# A helical minibinder against a Rieske domain

The starting design was a 68-residue, three-helix minibinder that sat mainly against the loops of a Rieske domain-containing protein from Gammaproteobacteria. All structures and effects on binding described here were computed, not measured in the laboratory.

Target sequence: MPKYSVGSVNDIPPGQRKVTKVEGNKVIVFHLDSGFFATEASCPHLRLPLGKGDMLDGDVLQCPIHRAKFCVKTGDVKQWACFPPGIQLLNVVRGAKALKTYPVHIENDEVFVEF

Starting binder: GFEDDDEMFEFAKKLAREFLKKYFKNPEELPESVVTLAITLIHLAIMEGKEFTPEMFEEAYEVYKALQ

A model of the two together, with the target as the first chain:
Amino acid sequence: MPKYSVGSVNDIPPGQRKVTKVEGNKVIVFHLDSGFFATEASCPHLRLPLGKGDMLDGDVLQCPIHRAKFCVKTGDVKQWACFPPGIQLLNVVRGAKALKTYPVHIENDEVFVEF
Amino acid sequence: GFEDDDEMFEFAKKLAREFLKKYFKNPEELPESVVTLAITLIHLAIMEGKEFTPEMFEEAYEVYKALQ
């Protein structure tokens, strides 16, 4: 699988993230205590932007619009969309869907994302 | 069409704000939940290729109020 540079490890300080476009795909790269991780930048619920979402418990990203929660390491759904009141009616036809993740490789202080 | 998901979302937000200005006297004072409801309904209409109508919001807003 090809891999693409998204910058130096120093471009993403610990606890920070970088939203970037790689080969036409918008991704978020996270620098967690446990290492670097990469996800798609749009929520699988209604494809709304995730980049400004709060990070909870060190590795759970909350969608800023509908408050779905995902583990950024695995893509696992920790909480499906739950905001605003009434969103549950839409969830009948839009069931939980994992956040897409991408392998990250560190080589000589450079961060690569594999597609 | 839109080139990406961010462009579609920005358009939905613009339309939602325009709609809320017509529907409410003081749209700047609306709760986040009401603003998000409007954005969601308009965004969903765009995704489905449907025209957003005020009736879509009115129906959802009655449900929203009942859940408060």

On binder helix 1, D5 and D6 formed salt bridges with target R47 and K26, while F9 lay against target L48, P49 and I65. Helix 2 ran from target F83 and P84 past H66 to L46, and helix 3 covered target P85 and L89. Each mutant was built from and compared with the best design so far, called the baseline.

## The hydrophobic patches and helix 2

The first mutant, F9S with L37E, was predicted to be severely damaging. No reliable pose emerged, so the explanation is an inference: serine removed the ring that had covered target L48, P49 and I65, and glutamate put a charge where leucine had met target P84.

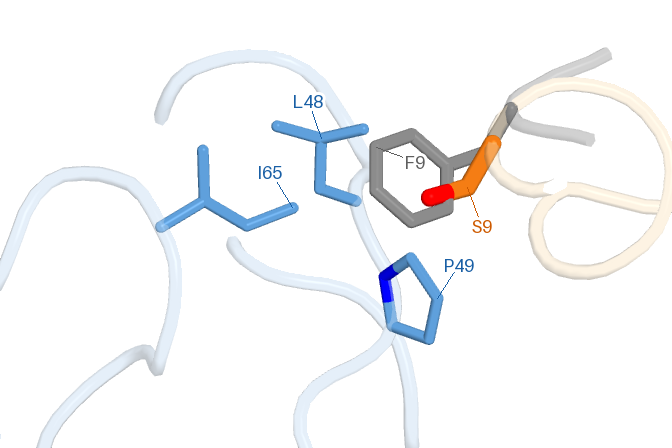
F9S beside target L48, P49 and I65, with the old side chain gray, the new one orange and target residues blue. The close-ups each come from a single predicted structure, whose polar contacts are dashed; only those that persist from model to model count as bonds in the text.

T40R with V63F was expected to reduce affinity sharply, and the binder could not be placed with confidence. Binder T40 had hydrogen-bonded to target H66, and V63 had touched target L89. Either of the larger side chains may have crowded its site.

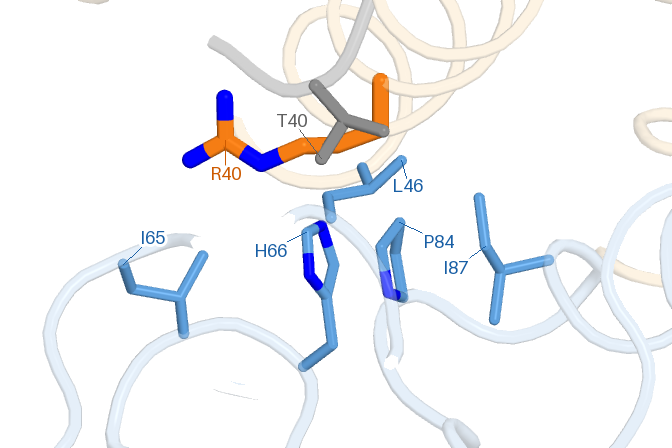
T40R among target L46, I65, H66, P84 and I87.

Combining S33D and L44T was predicted to diminish binding greatly. Binder D33 kept target F83 and added P85, T44 met target L90, which leucine had only grazed, and D5 stopped packing against target S42. A carboxylate beside nonpolar rings may have cost more in lost hydration than the new contacts returned.

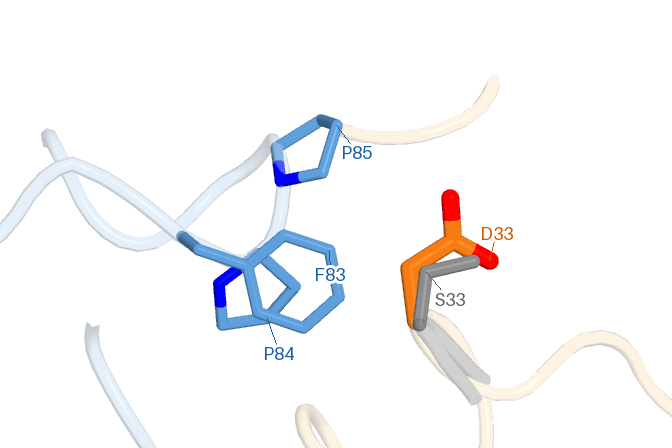
S33D beside target F83, P84 and P85.

S33F with T36E was predicted to be highly damaging and gave no dependable pose. Binder S33 and T36 had both rested on target F83, with T36 also reaching target P84. This nonpolar loop plausibly had little room for another ring and no partner for a charge.

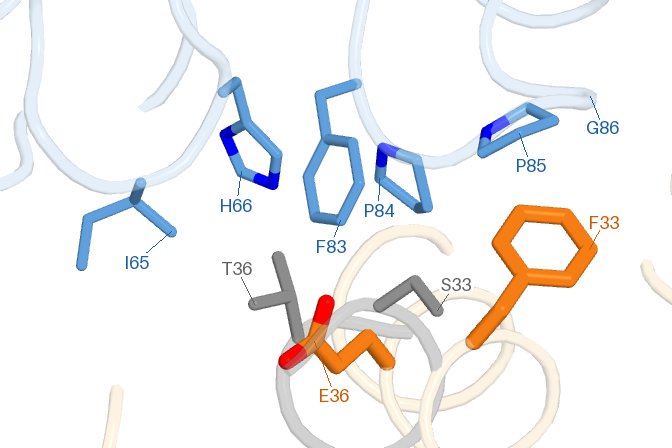
T36E and S33F near target I65, H66, F83 and P84.

## Helix 1 and the polar contacts

The mutant carrying F9H and E32D was expected to reduce affinity. Binder H9 kept the same neighbors as phenylalanine, though with a more polar ring. The shorter D32 lost the salt bridge to target R67 and most of its contact with target F83. Either replacement could have been responsible.

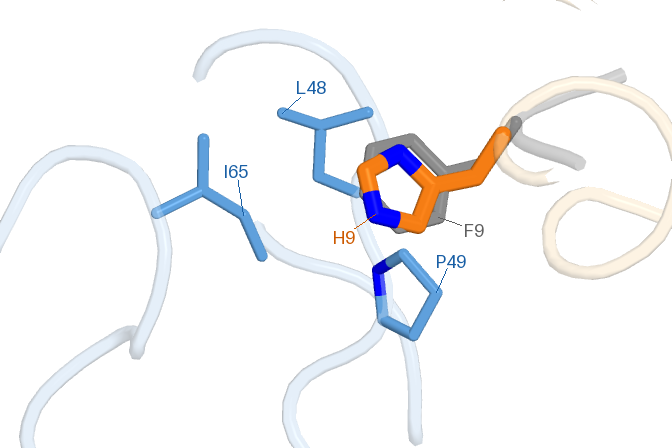
F9H against target L48, P49 and I65.

D5L with Y64I was predicted to diminish binding severely, leaving the pose uncertain. Leucine could not reproduce the aspartate's hydrogen bond to target S42 or its salt bridge to target R47. Isoleucine also removed the ring that had rested on target P85.

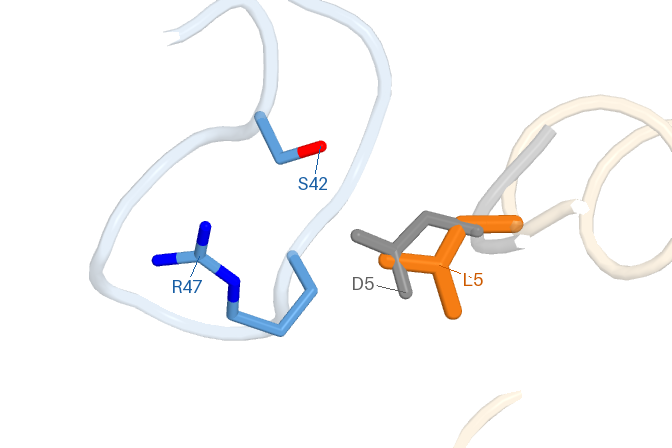
D5L beside target S42 and R47.

Together, D5G, D6W and H43W were predicted to be damaging. Binder G5 gave up target S42 and R47, and W6 traded the salt bridge with target K26 for packing against target K52. Binder W43 kept the hydrogen bond to the target L46 backbone, so the lost charge pairs seemed the likelier cause.

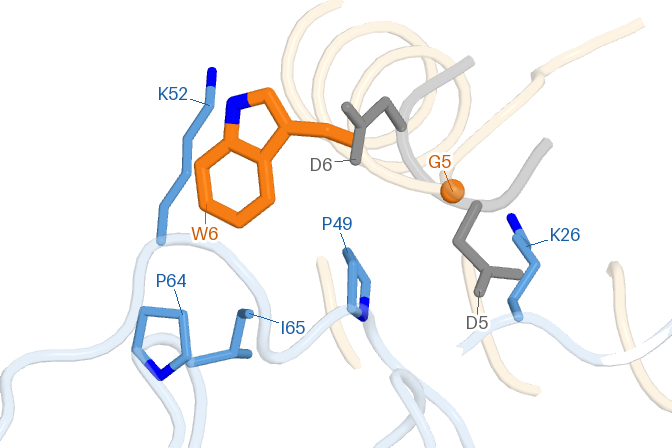
D6W and D5G near target K26, P49 and K52, with the old binder laid onto the new pose.

The combination of M8R, S33G and H43N was predicted to boost binding greatly. Binder M8 had lacked a steady partner, whereas R8 hydrogen-bonded to the target R47 backbone. G33 eased away from target F83, and Y64 gained target P84. Like histidine, N43 bonded to the target L46 backbone and lay against target L48. The added hydrogen bond and the reduced bulk were both plausible contributors, but no replacement was isolated. All three entered the baseline.

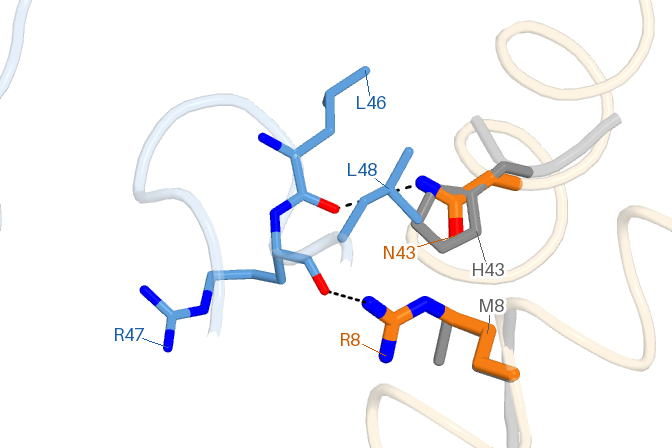
H43N and M8R beside target L46, R47 and L48.

## Along the face of helix 2

T36N, T40D and Q68E were expected to reduce affinity. Binder N36 kept target P84 but lost I65 and F83, while E68 lost a glancing contact with target P85. D40 still bonded to target H66 and added target L46 and I87. Although helix 2 gained packing elsewhere, binder R8 lost its hydrogen bond and E32 its salt bridge. The more polar center may have unsettled these outer contacts.

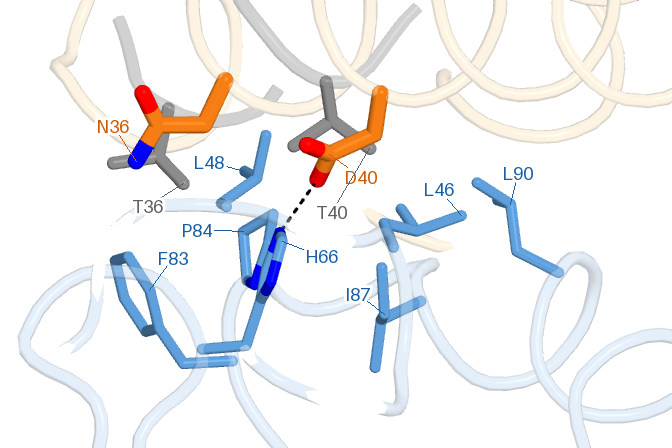
T40D and T36N among target L46, H66, F83, P84 and I87.

G33A with T36I was predicted to be damaging. Binder A33 pressed against target F83, and I36 retained the threonine's partners. Farther away, D5 stopped packing against target R47 and Y64 lost target P84, suggesting that the extra bulk changed how the binder sat.

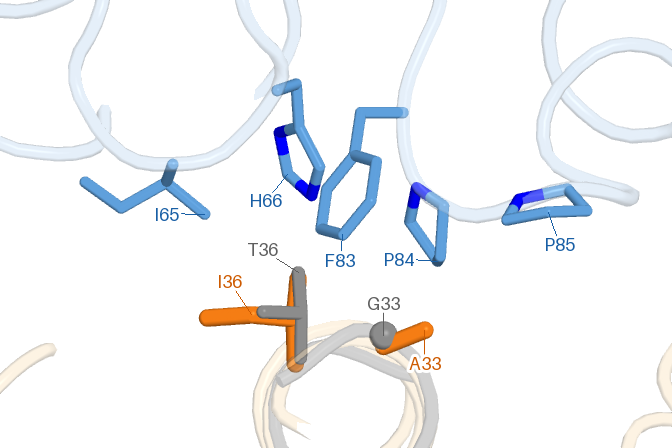
T36I and G33A near target I65, F83 and P84.

A12V with L44V was predicted to be advantageous, and both were carried into the baseline. Binder V44 settled against target L46, which leucine had only brushed. Position 12 had no stable target contact before or after, so any contribution from it probably came through the binder's own packing.

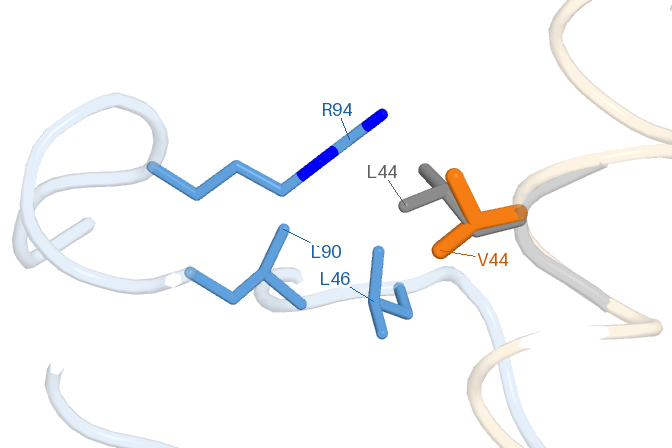
L44V beside target L46, L90 and R94.

Pairing T36V with K65L was expected to reduce affinity greatly. Binder residue 36 moved from target I65, F83 and P84 to target L46 and L48, while binder D5, L37 and N43 each lost packing. This pointed to a shifted pose, but the contacts did not reveal its cause: valine is close to threonine in size, and binder position 65 had no steady partner in either design.

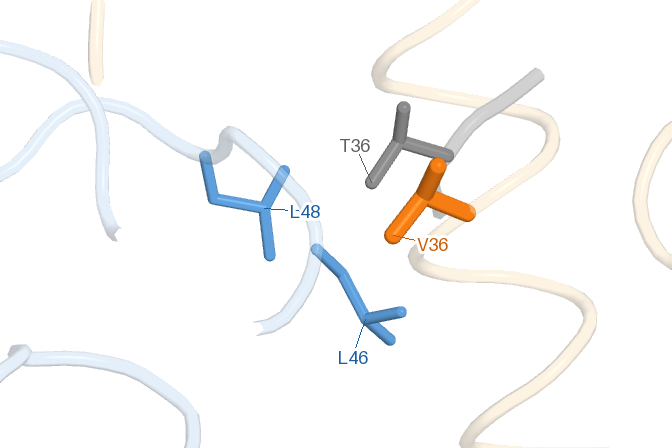
T36V beside target L46 and L48, with the old binder laid onto the new pose.

## Helices 2 and 3 at the target's proline loop

N26H with L67A was predicted to be tolerated, with no clear gain, so the baseline stayed. Binder position 26 remained out of steady contact, and A67 still reached target P85, suggesting that a methyl group sufficed there. New packing against target L90 and V92 brought no net benefit.

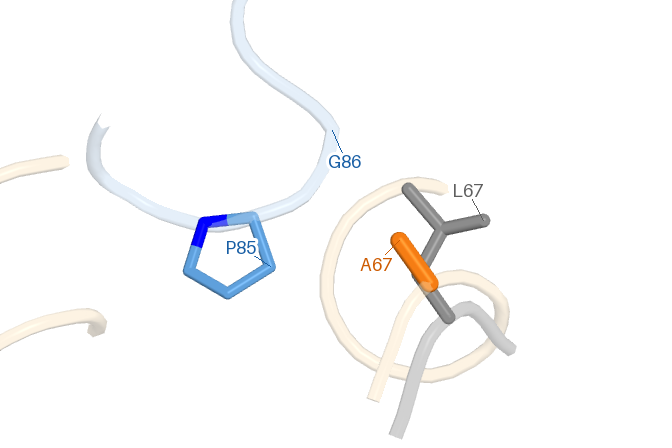
L67A beside target P85 and G86.

N26H, T36V and A60G were expected to leave affinity about the same. This time binder V36 kept target I65, F83 and P84, although L37 lost target P84. Binder H26 and G60 had no regular partners. The threonine hydroxyl thus appeared dispensable, and valine alone seemed an unlikely explanation for the earlier shift.

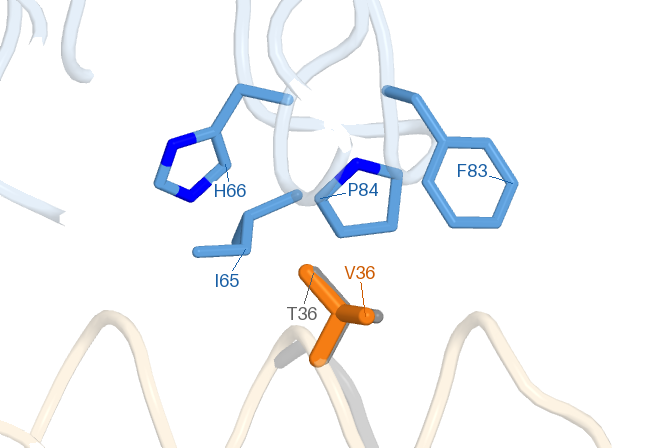
T36V among target I65, H66, F83 and P84.

With F11Y, Y23Q and L67A, predicted binding was essentially unchanged. Neither helix 1 position engaged the target before or after, and A67 again met target P85. Binder V44, A60 and V63 picked up contacts with target V92, L90 and G86, respectively, to no evident advantage.

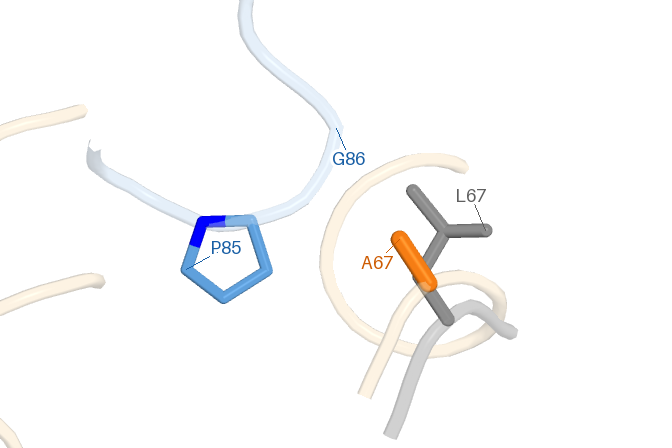
L67A next to target P85 and G86.

The mutant combining T36V, V44L and L67A was predicted to be tolerated and did not displace the baseline. Binder V36 and A67 kept their partners, Q68 gained target P85, and the restored L44 only skimmed target L46 and L90. This cautioned against crediting V44 alone for the earlier gain alongside A12V.

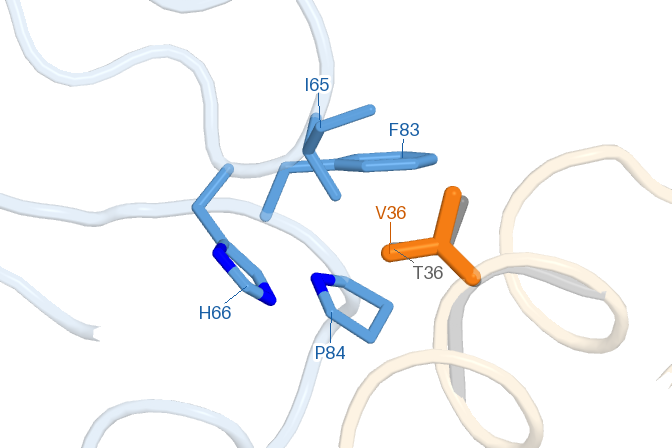
T36V facing target I65, H66, F83 and P84.

D5G, E48Q and Y64E together were predicted to diminish binding. Binder G5 lost the bonds to target S42 and R47, and neutral Q48 lost a salt bridge to target R94. E64 stayed against target P84 and P85 and hydrogen-bonded to the target G86 backbone, but binder L37 and V63 lost packing. The new bond apparently did not make up for these losses.

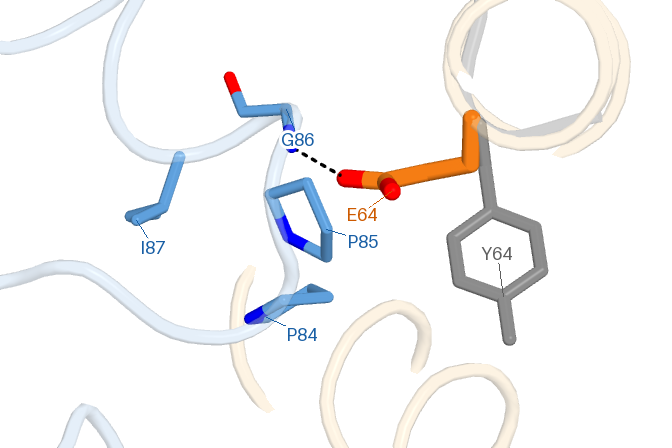
Y64E beside target P84, P85, G86 and I87.

## The whole interface

The best design carried M8R, A12V, S33G, H43N and L44V. Together they were expected to enhance affinity greatly over the start, and the interface was modelled with confidence.

Final binder: GFEDDDERFEFVKKLAREFLKKYFKNPEELPEGVVTLAITLINVAIMEGKEFTPEMFEEAYEVYKALQ

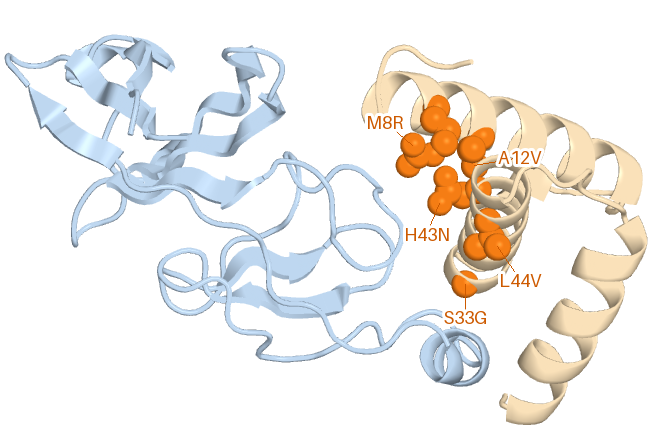
The final complex, with the target pale blue, the binder pale orange and side chains that differ from the start as orange spheres.

The predictions favored a largely nonpolar center bordered by acidic side chains. In the final binder, D4 and D6 paired with target K26, D5 with target R47, E32 with target R67, and E48 with target R94. Between them, aromatic F9 covered target L48, P49 and I65, and V44 and M47 met target L46. Binder L37, V63 and Y64 lined the target's P84, P85 and L89, while position 67 accepted leucine or alanine.

The favored hydrogen-bonding groups were a compact threonine at binder position 40 for target H66, and arginine at 8 and asparagine at 43 for the target backbone at R47 and L46. Beside target F83, the predictions preferred little bulk: glycine at binder position 33 and threonine, or in some combinations valine, at 36.

They disfavored mutants that removed salt bridges, made binder position 9 polar, or put charge or extra bulk at 33, 36, 37 or 40. Because every mutant combined replacements, these preferences remain inferences about the individual positions.